# Nanobody design against a Bacillaceae helix-turn-helix domain-containing protein

Target sequence: MSCKEEKLKQLGEKLKSLRKEKEVSLVEVGRSVDLSHNFLSEIERGKKEPSNNTLRLLSKYFDIDEDELFEIIDKVPLRAMELVEEHPELQKLLSQVKKKYGEDSNKINSVSQKIITMYQEFLDEED

Starting nanobody (numbered sequentially along the chain): QVQLQESGGGLVQPGGSLRLSCAASGTISSTNLLGWYRQAPGKERELVASILGSTLTTYAESVEGRFTISRDNVKNTLYLQMNSLKPEDTAMYYCRDHNGKSWGQGTQVTVSS

This is the structural model for those sequences.
Amino acid sequence: MSCKEEKLKQLGEKLKSLRKEKEVSLVEVGRSVDLSHNFLSEIERGKKEPSNNTLRLLSKYFDIDEDELFEIIDKVPLRAMELVEEHPELQKLLSQVKKKYGEDSNKINSVSQKIITMYQEFLDEED
Amino acid sequence: QVQLQESGGGLVQPGGSLRLSCAASGTISSTNLLGWYRQAPGKERELVASILGSTLTTYAESVEGRFTISRDNVKNTLYLQMNSLKPEDTAMYYCRDHNGKSWGQGTQVTVSS
């Protein structure tokens, strides 16, 4: 019983629960996300790992935060990858942090905590 | 329209422990930034601890090493374990969903001999 297999089963169970709550069939979901119902059935049974784009489309269909699905299977959130890809200043910063501190867990944790604090302050100021 | 409700406060002696709970009335994204704040009489509300996702935590300097924030996404509940309590920890404690902009009603913690 591998950790990966268990996480794919958990993802499949989450997606099935969302589908049952919405009271739709696999065919209906497949039509909306342009995937076959057979492929979606394999995902629900934990037999297939969906692509990042498939996870995004399913999250939009079910009206949930896509990051919830990425977290279940321990994948880097697609939004995080897109943010880094779209902003060279962030790419350079993160690369330098990795170069300087990548083997120092305490320092990486400290940097992360400072970033979270800044994000928290930003969220609170959006009144 | 998610509502937050704290519980677990009370009167405790210095050096004691309490565990606060914050239950949500609906689903909060497992990726939201959640936190505990406290407000003592006559003082401003201050951050005690925050958690992003399930594992990425921050703490106020005054509580680091004594308090532990955690969350249970299945129960949709945020926790604050408070150990080695001091009289200066006396305050009304509030939970916060920063992304949903929600506050709880608060639970009183009183540390007194």

None of these binders was made or tested, and all structures and effects on binding are predictions.

## Round 1

The first mutation put threonine in place of Ser30, a CDR1 residue that only grazed the target's Glu68 and Glu71. Our calculations indicated that it was roughly neutral toward complex formation.

Thr30 rested against Glu68, and nanobody Ser54 gained a backbone hydrogen bond to Glu71. Threonine keeps serine's hydroxyl and adds only a methyl group, perhaps too little to matter here. The starting design remained the parent, meaning the best design so far.

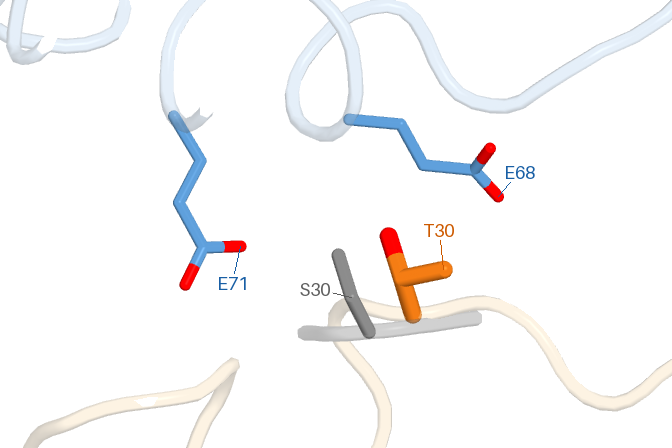
Threonine in place of Ser30 near target Glu68 and Glu71, with the old side chain gray, the new one orange and target residues blue. In every panel, a dashed line is a polar contact in that particular model; a bond that most other predictions lack is treated as absent in the text.

## Round 2

Valine went in place of Leu33 in CDR1, and phenylalanine in place of Asn99 in CDR3. Leu33 had lain against the target's Gln120 and Leu123, while Asn99 had touched Leu123 and hydrogen-bonded to Tyr119. The result was likely a poorer binder than the parent.

The complex could not be modelled reliably. Valine has less reach than leucine, and phenylalanine cannot make asparagine's side-chain hydrogen bond, so either may have contributed. Neither was kept.

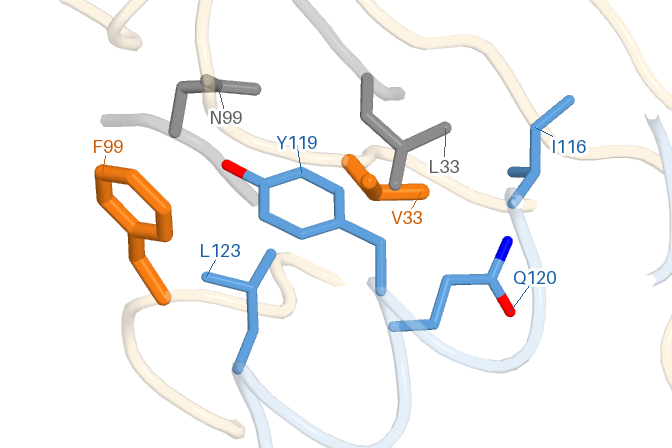
Valine in place of Leu33 and phenylalanine in place of Asn99, with target Ile116, Tyr119, Gln120 and Leu123.

## Round 3

This round put tryptophan in place of Thr27, a CDR1 residue with no consistent target contact. The variant's predicted affinity was higher than the parent's.

Trp27 lay against the target's Asp65 and Glu68. Its broad ring probably added buried surface where threonine had fallen short. Elsewhere, nanobody Arg96 switched its salt bridge from Asp124 to Asp127, Lys101 also paired with Asp127, and Thr31 lost its hydrogen bond to Asp65. The variant became the parent.

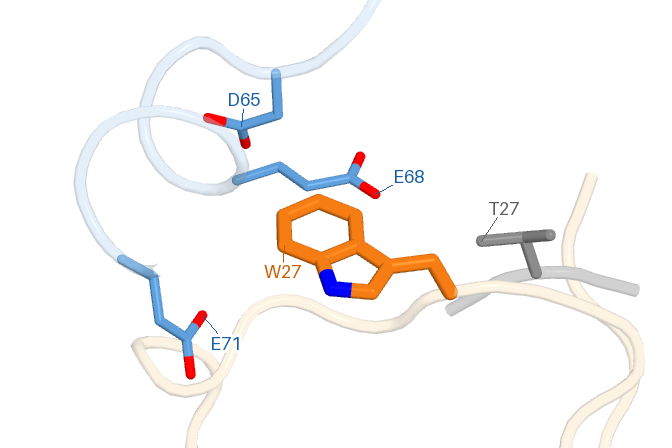
Tryptophan in place of Thr27, with target Asp65, Glu68 and Glu71.

## Round 4

Tyrosine went in place of Leu56, which sat in CDR2 against the target's Ser112 and Ile116. According to the prediction, the variant bound far worse than the parent.

Tyr56 touched Gln113 and Ile116 and hydrogen-bonded to the Gln113 backbone, but neighboring Thr57 lost its own backbone hydrogen bond to Gln113. A compact, nonpolar side chain may suit the helix surface around Ile116 better than a rigid ring with a polar tip. Leu56 stayed.

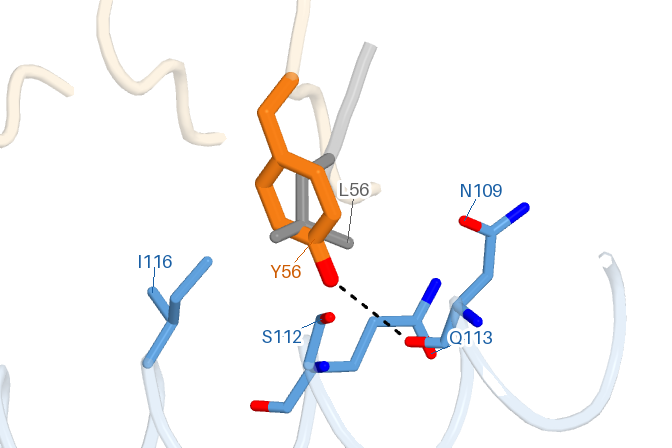
Tyrosine in place of Leu56, with target Asn109, Ser112, Gln113 and Ile116.

## Round 5

Both mutations were in CDR2: glycine in place of Ser50 and isoleucine in place of Leu52. Ser50 had brushed the target's Ile116, and Leu52 had rested against it. Predicted binding after these changes was much weaker.

No dependable binding arrangement emerged. Glycine loosens the backbone and isoleucine branches closer to it than leucine does, so either could have disturbed the fit over Ile116. Both were dropped.

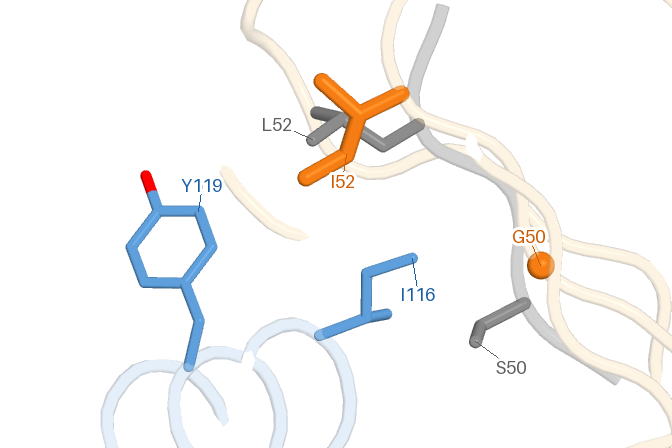
Isoleucine in place of Leu52 and glycine in place of Ser50, with target Ile116 and Tyr119.

## Round 6

Phenylalanine went in place of Leu33, which in this parent contacted the target's Ile116 and Gln120. Our calculations indicated that the mutation strongly disfavored complex formation.

The nanobody could no longer be placed on the target with confidence. Both side chains are hydrophobic, which suggests a problem of size or shape, with the ring perhaps too bulky for the space against the helix. The parent was unchanged.

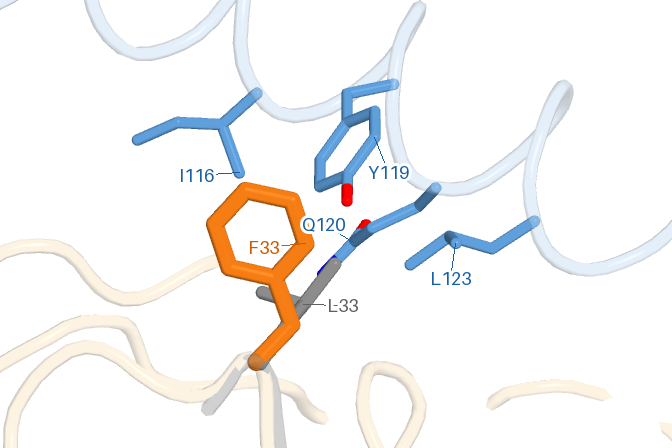
Phenylalanine in place of Leu33, with target Ile116, Tyr119, Gln120 and Leu123.

## Round 7

This round paired valine in place of Thr31 with tyrosine in place of Leu56. Thr31, in CDR1, had only skimmed the target's Asp67, while Leu56 had contacted Ser112 and Ile116. The pair likely made a far poorer binder than the parent.

Val31 made faint contact with Asp67, Glu71 and Pro77, and Tyr56 kept leucine's partners. In CDR3, Asn99 lost its hydrogen bond to Tyr119, and Lys101 lost its links to the Leu123 backbone and Glu126. Tyr56 alone had already fared badly, so valine's share was unclear. Neither was carried forward.

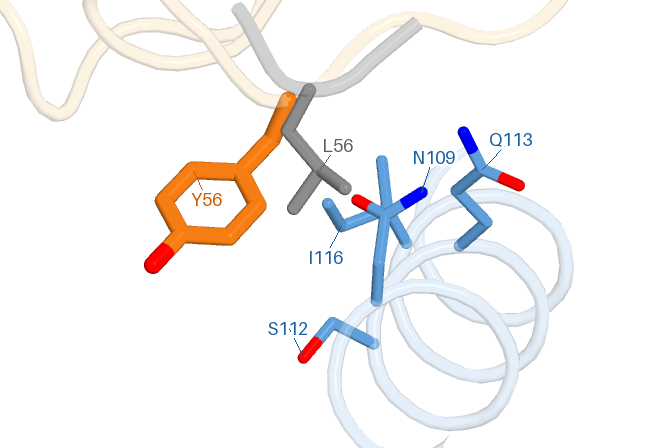
Tyrosine in place of Leu56, with target Asn109, Ser112, Gln113 and Ile116.

## Round 8

Alanine went in place of Trp27, and isoleucine in place of Leu33. Trp27 had covered the target's Asp65 and Glu68, and Leu33 had met Ile116 and Gln120. The variant's computed affinity was far lower than the parent's.

Ala27 made no lasting contact. Ile33 kept leucine's partners and added Tyr119, while nanobody Asn99 lost its hydrogen bond to that tyrosine. Losing the ring at position 27 was a plausible cause, given round 3, but isoleucine may also have contributed. The parent was retained.

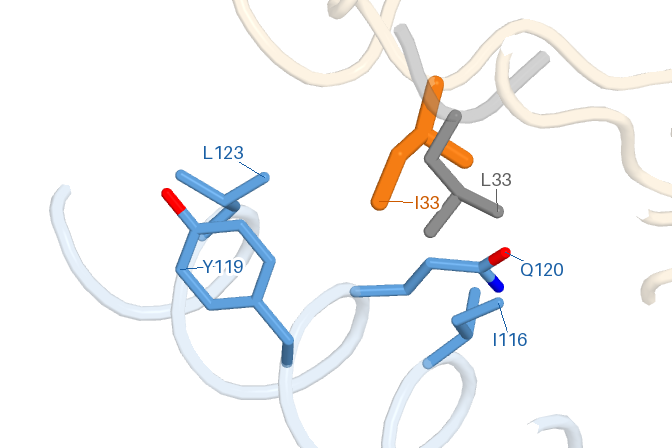
Isoleucine in place of Leu33, with target Ile116, Tyr119, Gln120 and Leu123.

## Round 9

The mutations were isoleucine in place of Thr57 in CDR2 and proline in place of Arg96 in CDR3. Thr57 had made a backbone hydrogen bond to the target's Gln113, and Arg96 a salt bridge with Asp127. According to the prediction, the variant bound much worse than the parent.

The modelled complex was too uncertain to assign contacts. Proline removes a positive charge facing an acidic patch and could distort the base of CDR3, although its effect could not be separated from isoleucine's. Both were discarded.

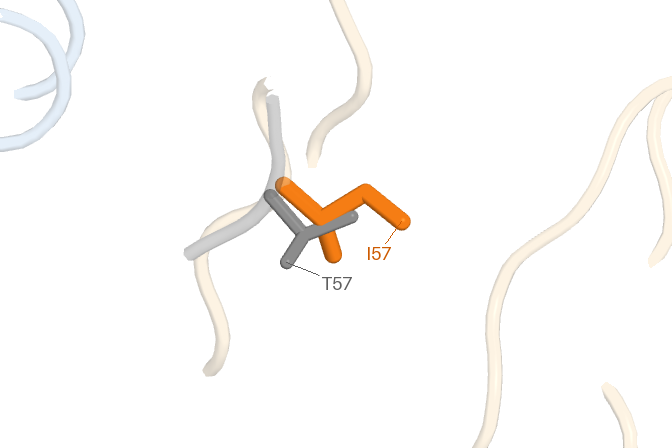
Isoleucine in place of Thr57, with no target residue close enough to be drawn.

## Round 10

Tyrosine in place of Leu56 was combined with serine in place of Asn99. Leu56 had lain against the target's Ser112 and Ile116, and Asn99 had hydrogen-bonded to Tyr119. Binding after these mutations was expected to be weaker.

Tyr56 retained leucine's contacts, but Ser99, possibly too short, had no steady partner. Nearby Lys101 let go of the Leu123 backbone and Asp127. The contacts did not explain why the decline was milder than with Tyr56 alone. The parent stood.

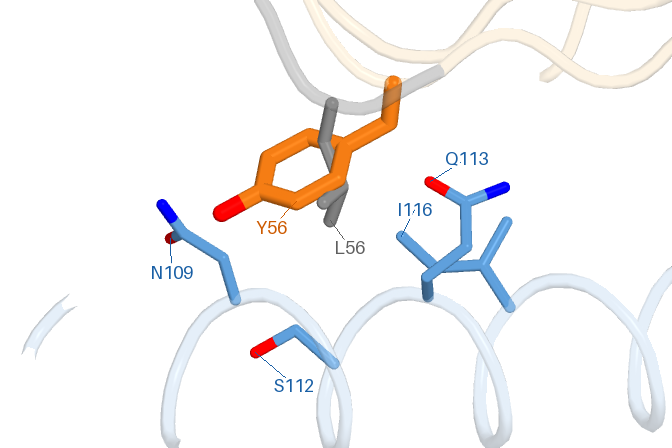
Tyrosine in place of Leu56, with target Asn109, Ser112, Gln113 and Ile116.

## Round 11

Glutamine went in place of Leu56, the CDR2 residue contacting the target's Ser112 and Ile116. Our calculations indicated that this greatly disfavored complex formation.

Gln56 touched Ile116 but not Ser112, and nanobody Thr58 lost contact with Gln113. Glutamine is close to leucine in size but, like tyrosine, ends in a polar group, so this spot probably prefers a wholly nonpolar side chain. Leucine was kept.

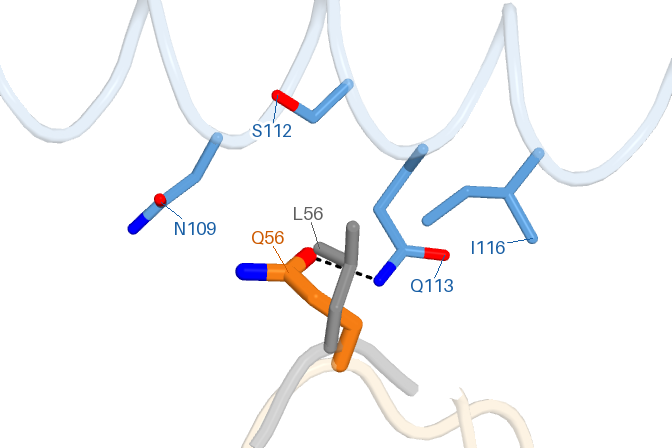
Glutamine in place of Leu56, with target Asn109, Ser112, Gln113 and Ile116.

## Round 12

This round put valine in place of Leu33 and arginine in place of Thr58. Leu33 had touched the target's Ile116 and Gln120, and Thr58, in CDR2, had touched Gln113. The combination was likely a poorer binder than the parent.

Val33 contacted Tyr119 and Gln120 but not Ile116. Arg58 lay against Thr117 instead of Gln113 and formed no salt bridge, while framework Tyr37 lost a hydrogen bond to the target's Asp124. Either mutation may have loosened the fit along the helix, and neither was adopted.

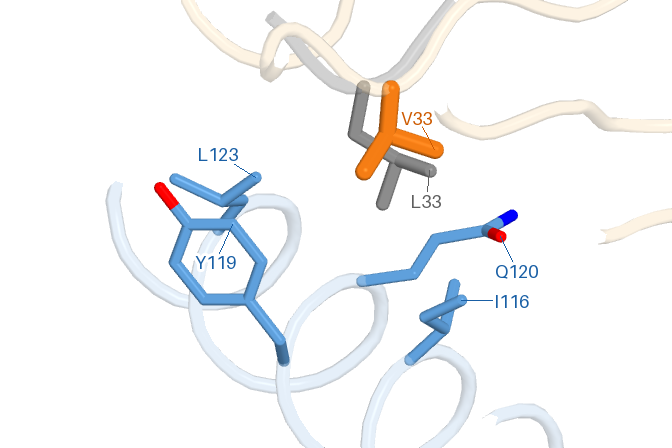
Valine in place of Leu33, with target Ile116, Tyr119, Gln120 and Leu123.

## Round 13

Glutamate went in place of Leu33, which rested against the target's Ile116 and Gln120. The variant's predicted affinity was far below the parent's.

No trustworthy model of the complex resulted. Burying a carboxylate near Ile116 would be costly without a positive partner, so this position probably needs nonpolar character as well as a suitable shape. The parent was unchanged.

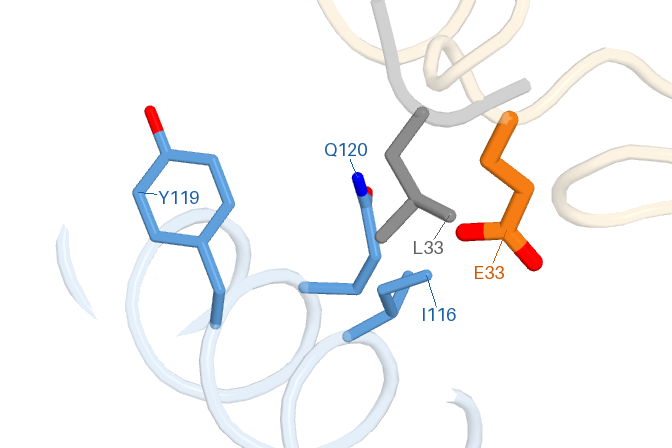
Glutamate in place of Leu33, with target Ile116, Tyr119 and Gln120.

## Round 14

Leucine went in place of His98, a CDR3 residue lying against the target's Gln120 and Leu123. According to the prediction, the variant bound better than the parent.

Leu98 kept both partners. Nanobody Tyr37 gained packing against Asp124, and Arg96 now formed salt bridges with both Asp124 and Asp127. A nonpolar side chain probably matched Leu123 and the carbon stem of Gln120 better than histidine's polar ring did. This variant, carrying Trp27 and Leu98, became the parent.

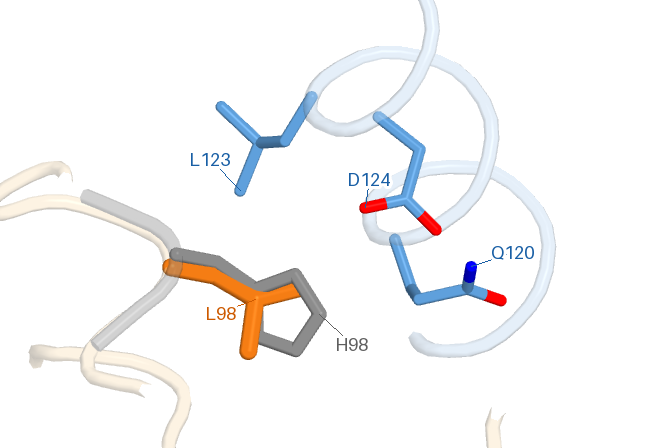
Leucine in place of His98, with target Gln120, Leu123 and Asp124.

## Round 15

Glycine went in place of Ser30, and lysine in place of Arg96. Ser30 had made a backbone hydrogen bond to the target's Glu71, and Arg96 had paired with Asp124 and Asp127. Modelled binding after these mutations was stronger.

Gly30 and Lys96 preserved those interactions, and nanobody Leu56 added contact with Gln113. A backbone hydrogen bond needs no side chain, and lysine retains the positive charge, which suggests why both were tolerated. The contacts did not clearly explain the gain or show which mutation produced it. Both were carried into the new parent.

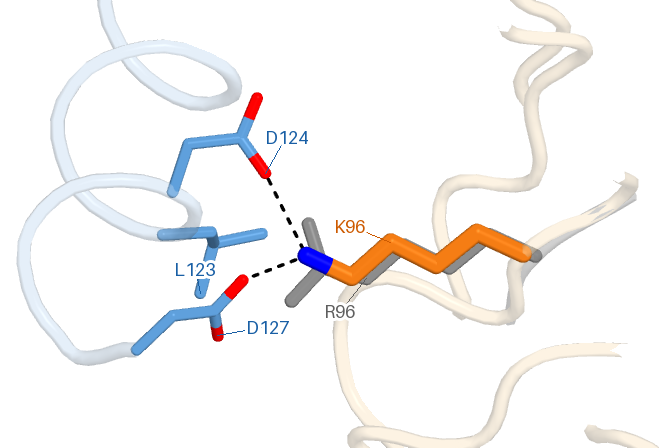
Lysine in place of Arg96, with target Leu123, Asp124 and Asp127.

## Round 16

Tyrosine went in place of Leu33, which in this parent contacted the target's Gln120. Our calculations indicated that the mutation heavily disfavored complex formation.

As with phenylalanine, the nanobody's position on the target became uncertain. An aromatic ring probably crowded a space that suited leucine. The mutation was not kept.

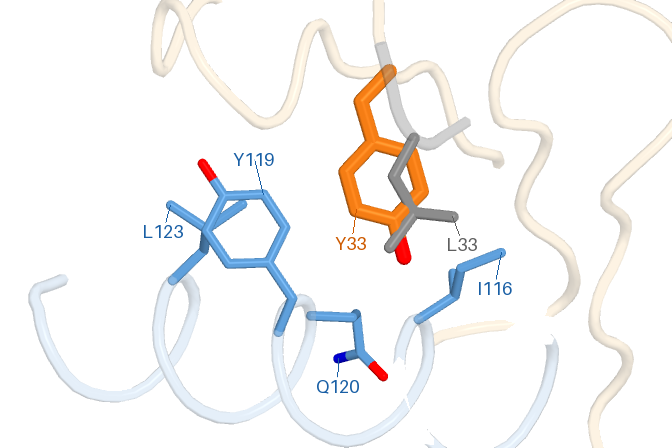
Tyrosine in place of Leu33, with target Ile116, Tyr119, Gln120 and Leu123.

## Final design

The best design came from round 15 and differed from the start at Trp27, Gly30, Lys96 and Leu98. It was predicted to bind far better than the starting nanobody, and its interface was modelled with confidence.

Final sequence: QVQLQESGGGLVQPGGSLRLSCAASGWISGTNLLGWYRQAPGKERELVASILGSTLTTYAESVEGRFTISRDNVKNTLYLQMNSLKPEDTAMYYCKDLNGKSWGQGTQVTVSS

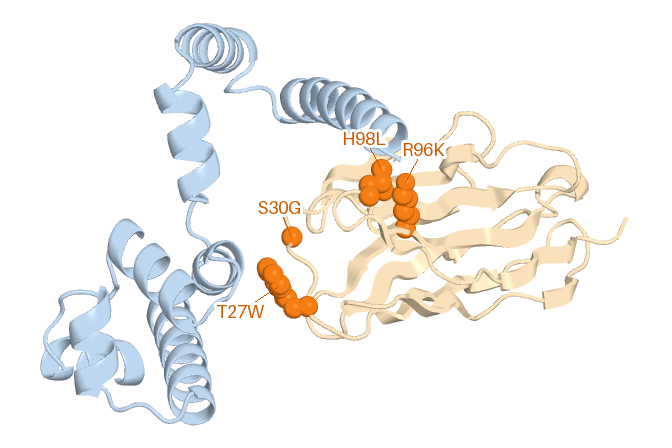
The whole final complex, with the target pale blue, the nanobody pale orange and side chains that differ from the start as orange spheres.

## What the target wants from a binder

The predictions favored medium-sized nonpolar side chains along the target helix from Ser112 to Leu123. Nanobody Leu56 covered Ser112, Gln113 and Ile116, Leu33 met Gln120, and Leu98 met Gln120 and Leu123. Around them, Thr57 and Thr58 engaged Gln113, Asn99 hydrogen-bonded to Tyr119, and framework Tyr37 and Leu47 contacted Asp124 and Gln120, respectively.

The two acidic patches suited different chemistry. At the target's Asp124, Glu126 and Asp127, the favored designs supplied positive charge from positions 96 and 101. At Asp65, Asp67, Glu68 and Glu71, the predictions favored a large aromatic residue at position 27, where tryptophan lay across the patch and hydrogen-bonded to Glu71. Position 30 reached Glu71 through its backbone and could be as small as glycine.

The predictions argued most clearly against aromatic or acidic residues at position 33 and against tyrosine or glutamine at 56. Valine or isoleucine at 33, proline at 96 and changes at 31, 50, 52, 57, 58 and 99 also appeared in poorer designs, but only alongside other mutations, so the case against each was less certain.